Editing a minibinder against a Helicobacter DUF2147 protein

The target was a DUF2147 domain-containing protein from an unclassified Helicobacter, possibly just one domain of it. Its binding site consisted mostly of loops rich in hydrophobic side chains, together with a few strand residues.

Target sequence: MQGDVKSCLSTQPSATGCLSGFYKVPNFLIFKGGYVYVLVHEGRIFAYGVENLDKSPAGKDPHNPIKSLRERSDKGTIFLKDLKILGMNLRDGFSYNFQNGSTYYTKGKILDSGDLELSFALDSMHILGKSFVWERLSDEQASALGLQKLDNETALKTLVR

Starting binder, 63 residues long: MNLEGLTKEEQLEELPRIFRKLGDPLWDKLEKTESFEDFAEQLKIMNAYLAVFFRERAEIEAQ

In silico complex, binder last:
């Protein structure tokens, strides 16, 4: 992104232009990694999957506790929601994992590189959880990979309460 | 687990550190499950572990 993310955040309090963009999520054991789009809405981070790292087709949501949601695509559907931006810290978000139907408490921090270090846990105090780094892609990198975002309004309509 | 000699505030800081460390094997086992049935069973064990943590934390808070 445009150089120093910390400087961007200090001059752009909404964080929309500083954090929005494509990120690479690593593979984690049985959980497939992928490319995600991160958006900022009302001071909160949301994200949806764009493409699997291995280029496999989009999956469904077979383990969702809500039976009527099980046929939804795991691409273009918000899975990270409501992650509050407090300076370089990220707090009180939630992440849904399509592969197992679990929802995780999410917190983290914005690294000086522009990457996001995110912690996902079963509990609100992160007693049982794991941390991952989502690598920020430049516009050039994302373009070279052919990654495409949804309109933010379209993405936000996928939120389930 | 050694909370002896710690203030209430120090105990509240130390308890999460201990439970995070001792909890790592539970997460590793969850990752190795091969069926959704085994995954769900491991989650039950992990939720029971969390219940112990929150009970012990509440006891410290009540001091």
């Amino acid at each position: 992104m445009q150089g120093d993310v910390k400087s961007c955040l200090s001059t752009q309090p909404s964080a929309t232009g500083c954090l929005s963009g494509f990120y690479k999520v690593p593979n984690f054991l049985i959980f497939k990694g992928g490319y995600v789009y991160v958006l900022v809405h009302e001071g909160r981070i949301f994200a949806y999957g764009v493409e699997n790292l291995d280029k496999s087709p989009a999956g469904k949501d077979p383990h969702n506790p809500i039976k009527s949601l099980r046929e939804r695509s795991d691409k273009g559907t918000i899975f990270l929601k409501d992650l509050k931006i407090l300076g370089m810290n990220l707090r009180d978000g939630f992440s849904y994992n399509f592969q197992n139907g679990s929802t995780y408490y999410t917190k983290g921090k914005i690294l000086d590189s522009g990457d996001l270090e995110l912690s996902f846990a079963l509990d609100s105090m992160h007693i049982l959880g794991k941390s991952f780094v989502w690598e920020r892609l430049s516009d050039e990198q994302a373009s070279a990979l052919g990654l495409q975002k949804l309109d933010n309004e379209t993405a936000l309509k996928t939120l389930v309460r | 687990m050694n909370l002896e000699g710690l203030t209430k505030e120090e105990q509240l800081e130390e308890l999460p550190r201990i439970f995070r460390k001792l909890g790592d094997p539970l997460w590793d086992k969850l990752e190795k499950t091969e069926s959704f049935e085994d995954f769900a069973e491991q989650l039950k064990i992990m939720n029971a572990y969390l219940a112990v943590f929150f009970r012990e934390r509440a006891e410290i808070e009540a001091q």

The binder met the site with two helices. Much of the contact involved a target loop carrying Leu122, Asp123, Met125, His126, Ile127 and Leu128, while target Phe28, Leu29, His63, Asn100, Tyr104 and Lys130 extended the surface. Every structure and binding effect described here was predicted by computation, not measured. Each variant was made from the template, meaning the best design so far, and all edits were to the binder.

The first edit, L50A, shortened a leucine in the second helix that rested against target Asp123, Ile127 and Leu128. Computed binding went down sharply. The alanine reached only Asp123, and binder Trp27 lost target Tyr104 and Leu122. A methyl group was probably too small to fill the space against the hydrophobic loop.

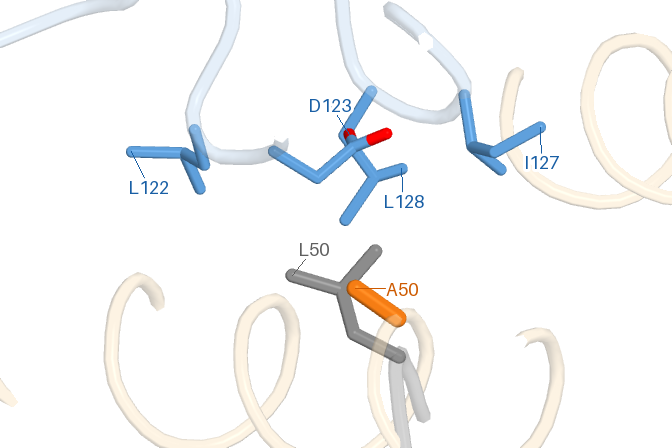
L50A beside target Leu122, Asp123, Ile127 and Leu128, with the old side chain gray, the new one orange and target residues blue. The close-ups each come from a single predicted structure, whose polar contacts are dashed; the text counts only contacts that most of the models share.

G23F/W27M/F39G changed a glycine that grazed target Leu128, a tryptophan spanning target Tyr104, Leu122, Leu128, Gly129 and Lys130, and a phenylalanine against target Asn100. The result was a large predicted loss. Phe23 reached target Ile127 and Leu128, but Met27 gave up Tyr104 and Leu122 while finding Leu29, and Gly39 made no lasting contact. The new ring apparently could not compensate for the two removed, though the edits were not tested separately.

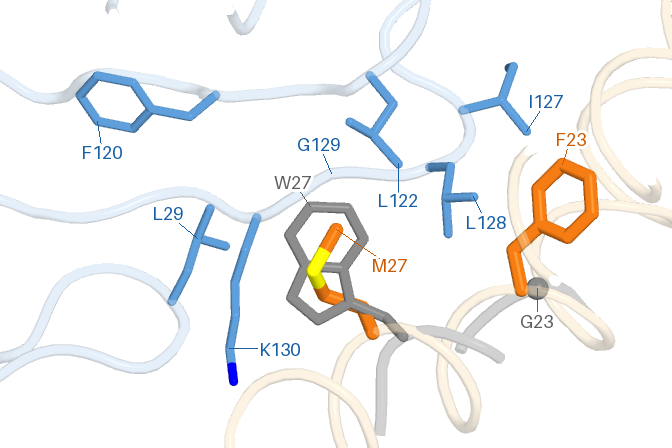
W27M and G23F, with target residues including Leu29, Leu122, Ile127, Leu128 and Lys130.

F53L replaced a ring in the second helix that lay across target Met125 and Ile127. The modelled interaction got much weaker. Leucine kept Ile127 but lost Met125, which binder Pro16 now touched, and binder Arg20 lost its hydrogen bond to target His126. Hydrophobic character alone seemed insufficient without the ring's reach.

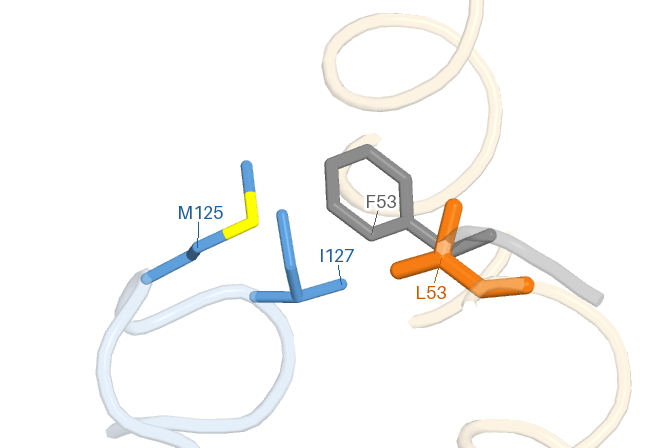
F53L beside target Met125 and Ile127.

In the first helix, R20D reversed the charge of an arginine that hydrogen-bonded to the backbone of target Met125 and His126 and leaned on Ile127. Predicted affinity decreased greatly, and the binder could not be placed reliably. Aspartate is short and cannot donate hydrogen bonds to backbone carbonyls, which may explain the loss.

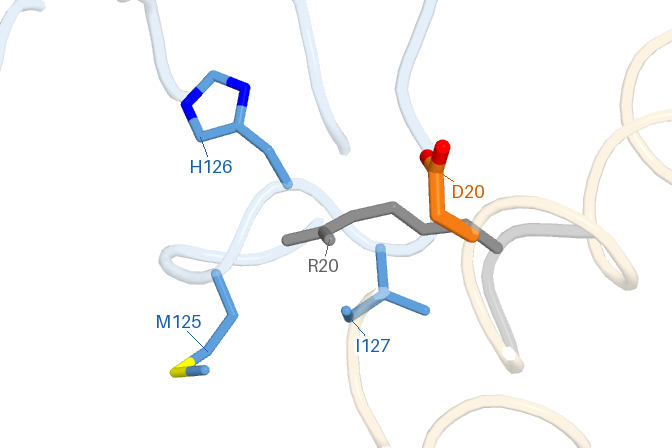
R20D with target Met125, His126 and Ile127.

F19I/W27M/M46I altered a phenylalanine that brushed target Ile127, the broadly engaged Trp27, and a methionine against target Leu122 and Leu128. Computed binding fell steeply. No dependable arrangement of the complex emerged, so the new contacts were unknown. Losing the tryptophan's wide face was one plausible cause among the three edits.

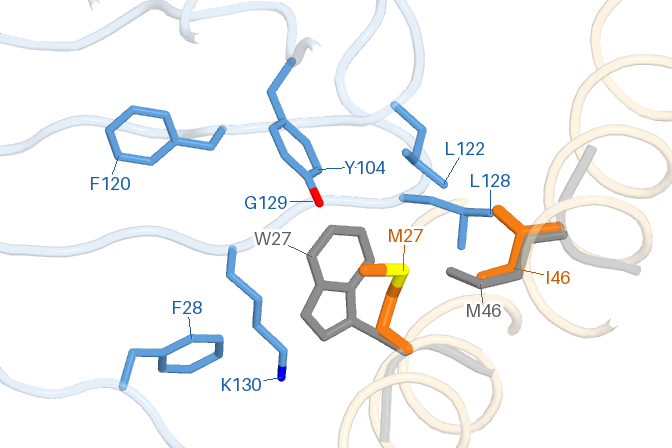
W27M and M46I laid onto the earlier design's pose, near target Tyr104, Leu122, Leu128 and Lys130.

P16F/F19Y/W27N exchanged the same tryptophan for asparagine and edited two marginal residues, Pro16 near target Met125 and Ile127, and Phe19 near Ile127. The predicted loss was large, and the binding geometry was uncertain. A small polar amide would be expected to cover the target's leucines poorly, although the other edits may have contributed.

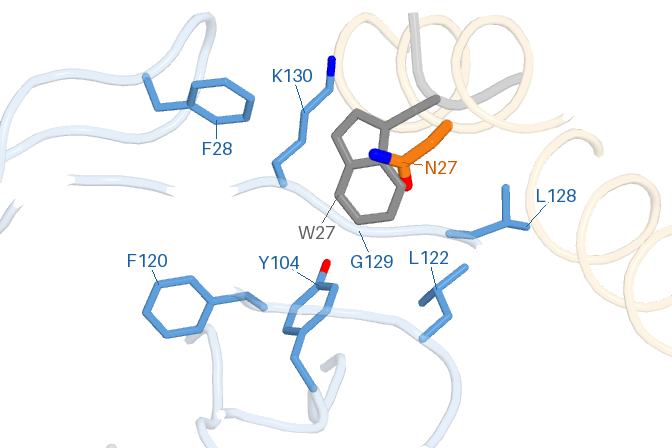
W27N laid onto the earlier design's pose, near target Tyr104, Leu122, Leu128 and Lys130.

E31R swapped the charge of a first-helix glutamate that sat against target Phe28 and Leu29. The modelled interaction became far weaker, with no trustworthy placement of the binder. Glu31 had formed a salt bridge with target Lys130 in some earlier variants, so an arginine here may have been repelled by that lysine.

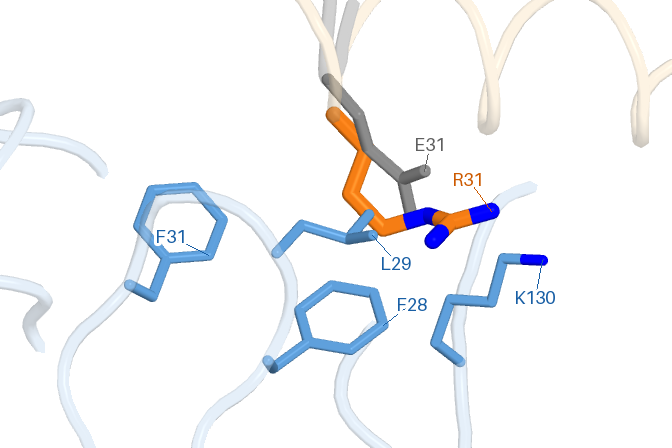
E31R laid onto the earlier design's pose, with target Phe28, Leu29, Phe31 and Lys130.

F19Y alone added a hydroxyl to the ring that skimmed target Ile127. Predicted affinity increased, and this variant became the template. The tyrosine still only brushed Ile127, so the contacts did not explain the gain. The result did suggest that the earlier loss with P16F/F19Y/W27N came from one or both of its companion edits.

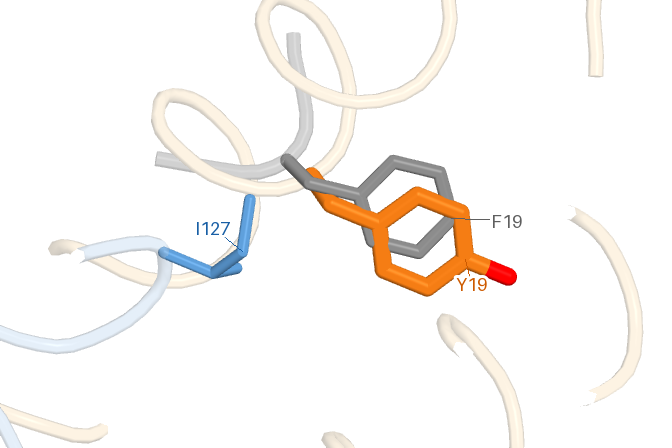
F19Y beside target Ile127.

K32A/L43M/V52E combined edits at two positions lacking stable target contact with one at Leu43, which touched target Leu122 from the second helix. Computed binding went up, and all three edits joined Tyr19 in the template. Met43 kept the Leu122 contact, and binder Trp27 added target Leu29. Flexible methionine may have fitted better, or alanine and glutamate may have favored the helices, but no single edit could be credited.

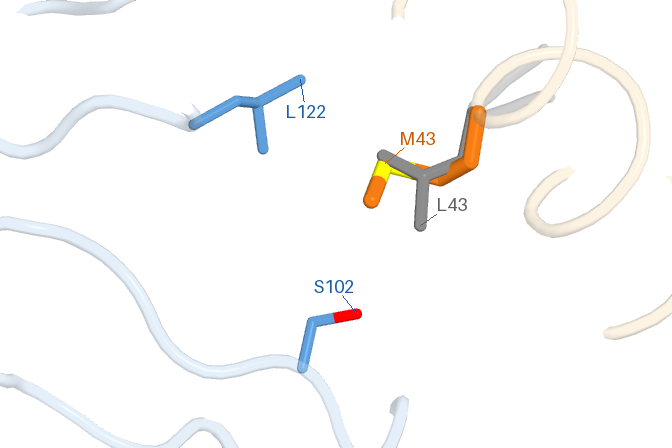
L43M with target Ser102 and Leu122.

F39E/M43L/F54L replaced the ring against target Asn100, restored leucine beside target Leu122, and shrank the side chain meeting target Asp123 and Met125. A large predicted loss followed. Glu39 hydrogen-bonded to Asn100, but Leu54 lost steady contact, and the template's salt bridge from Glu31 to target Lys130 gave way to one from binder Asp24. The new polar contacts probably did not repay the lost aromatic packing.

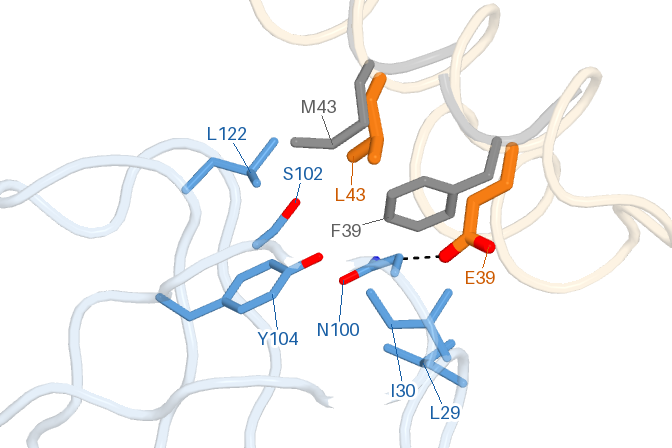
F39E and M43L, with target residues including Asn100, Ser102, Tyr104 and Leu122.

E13R/R17K/D24K made the first helix more positive at three positions with no persistent target contact. Predicted affinity stayed about the same, and the template was kept. None of the new side chains engaged the target either, which likely explained why so large a shift in charge was tolerated.

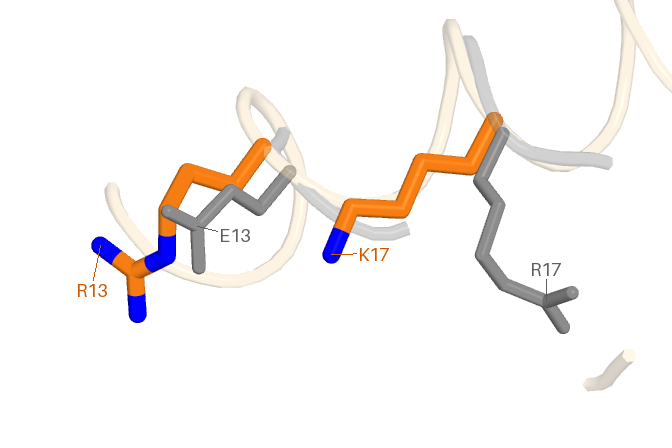
E13R and R17K, with no target residue close enough to draw.

G23I/M43R/F53V enlarged the glycine near target Leu128, put a charge at the position touching target Leu122, and shortened the residue covering target Met125 and Ile127. Computed binding dropped heavily, and the complex had no reliable pose. Crowding, a charge against leucine and the missing ring were all possible causes.

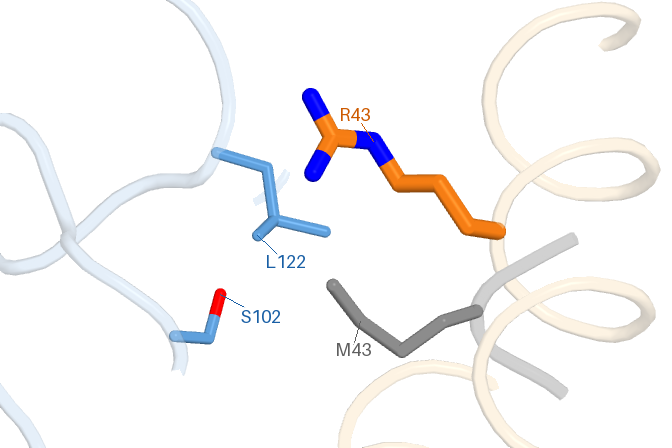
M43R with target Ser102 and Leu122.

F53I put a branched aliphatic side chain in place of the ring on target Met125 and Ile127. The modelled interaction weakened greatly. Like leucine before it, isoleucine held Ile127 and lost Met125, which again met binder Pro16. Together, the two single edits suggested that this position needed enough breadth to span both target residues.

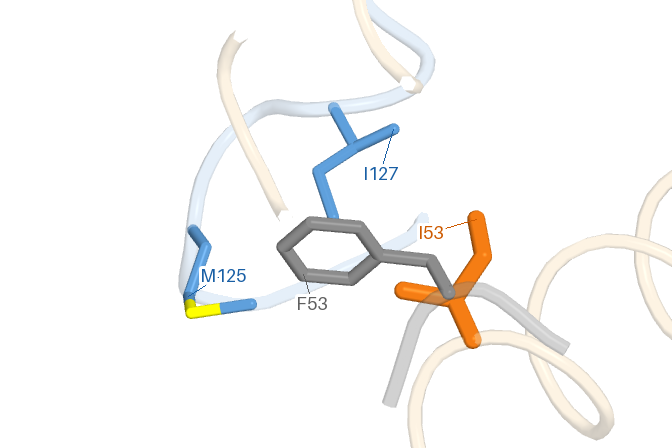
F53I beside target Met125 and Ile127.

R17K, now on its own, exchanged one positive residue for another at a first-helix position without regular target contact. Computed binding was essentially unchanged, and the edit was not carried forward. Lysine also stayed off the target, consistent with a position outside the interface.

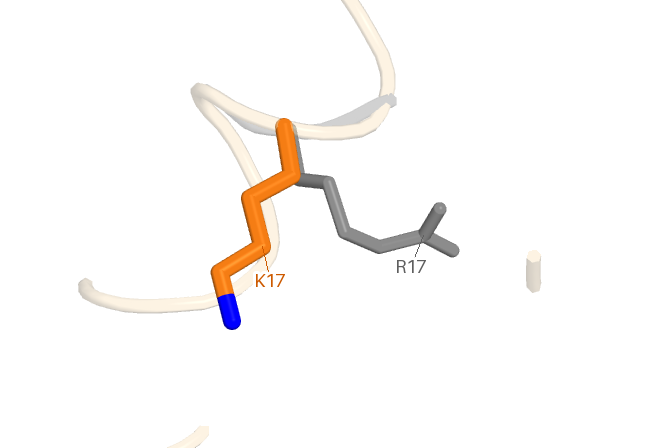
R17K, with no target residue near enough to show.

T7S removed a methyl group from a binder loop residue that had no settled contact with the target. There was no clear predicted gain or loss, so the template stood. Serine made no steady contact either, and a conservative change away from the site probably had little to disturb.

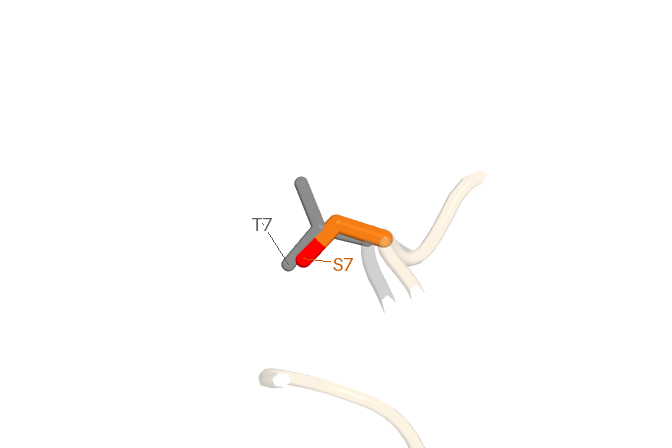
T7S, with no target residue within drawing distance.

L30S/M46W/L50I edited three hydrophobic binder residues. In the template, Leu30 touched target Leu29, Met46 met target Leu122 and Leu128, and Leu50 contacted both of those plus Asp123 and Ile127. Predicted affinity decreased sharply. Ser30 let go of Leu29, as did binder Trp27 and Glu31, while Ile50 lost Ile127 and Trp46 kept the methionine's partners. Thinner packing at two patches may have been responsible, though each edit's share was unknown.

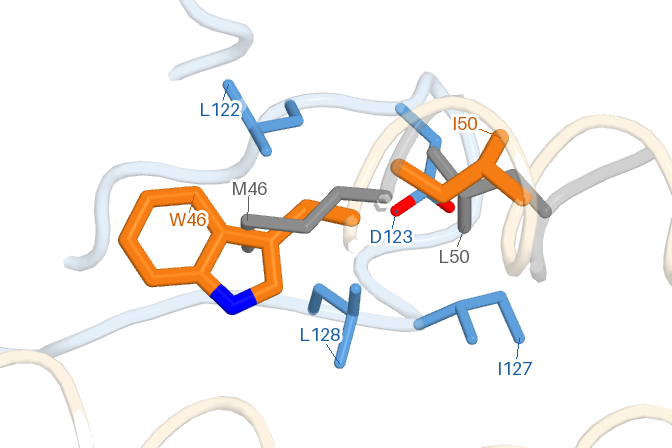
L50I and M46W with target Leu122, Asp123, Ile127 and Leu128.

R20W put an aromatic side chain where arginine bonded to the backbone of target Met125 and His126 and lay along Ile127. Computed binding went far down. Tryptophan retained the Ile127 contact but made neither hydrogen bond. Taken with R20D, this suggested that the position depended on arginine's long reach and hydrogen-bond donors, which bulk could not replace.

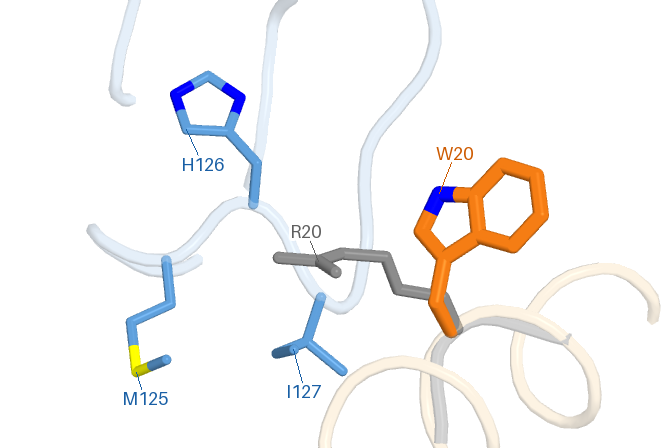
R20W with target Met125, His126 and Ile127.

N2G/F36E/M43L changed a loop asparagine with no stable target contact, a second-helix phenylalanine against target His63 and Asn100, and the methionine on target Leu122. The modelled interaction got weaker. Glu36 only grazed His63, Leu43 kept Leu122, and binder Leu30 lost target Leu29. Removing the ring was a plausible cause, but the other edits could not be ruled out.

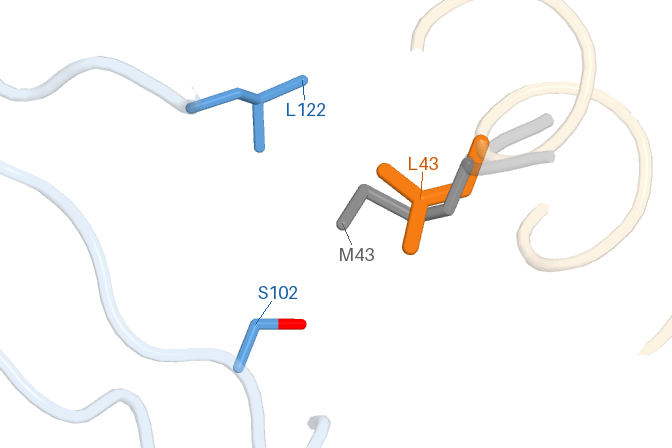
M43L with target Ser102 and Leu122.

The best design overall was the template carrying F19Y/K32A/L43M/V52E. It showed a large predicted gain over the starting binder, and its interface was modelled with confidence.

Final sequence: MNLEGLTKEEQLEELPRIYRKLGDPLWDKLEATESFEDFAEQMKIMNAYLAEFFRERAEIEAQ

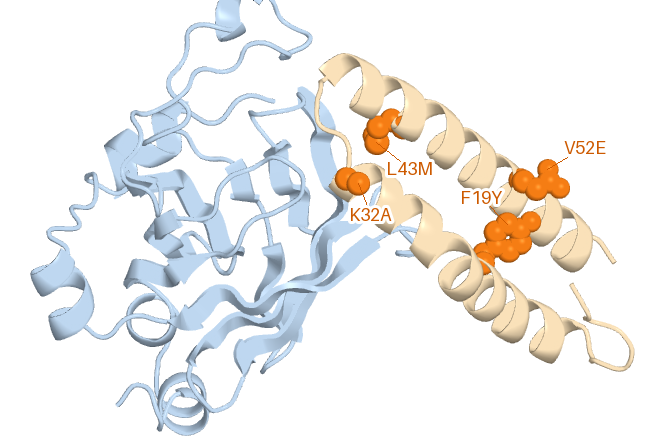
The whole final complex, with the target pale blue, the binder pale orange and side chains that differ from the start as orange spheres.

Against this target, the predictions favored broad hydrophobic coverage of the target loop from Leu122 to Leu128, secured by hydrogen bonds to its backbone. Single edits gave the firmest evidence. They supported binder Arg20 for the backbone of target Met125 and His126, Leu50 for filling the space against target Ile127 and Leu128, and Phe53 for spanning target Met125 and Ile127. They also favored tyrosine over phenylalanine at binder position 19, and glutamate over arginine at 31, which paired with target Lys130 in the final design.

Combined edits gave less direct support for a wide aromatic at binder position 27, rings at 36, 39 and 54, leucine at 30, and methionines at 43 and 46. Binder positions 7, 13, 17 and 24 tolerated the changes tried. The predictions argued against shrinking the hydrophobic contact residues, trading interface rings for small or polar side chains, and reversing the charge at binder position 20 or 31.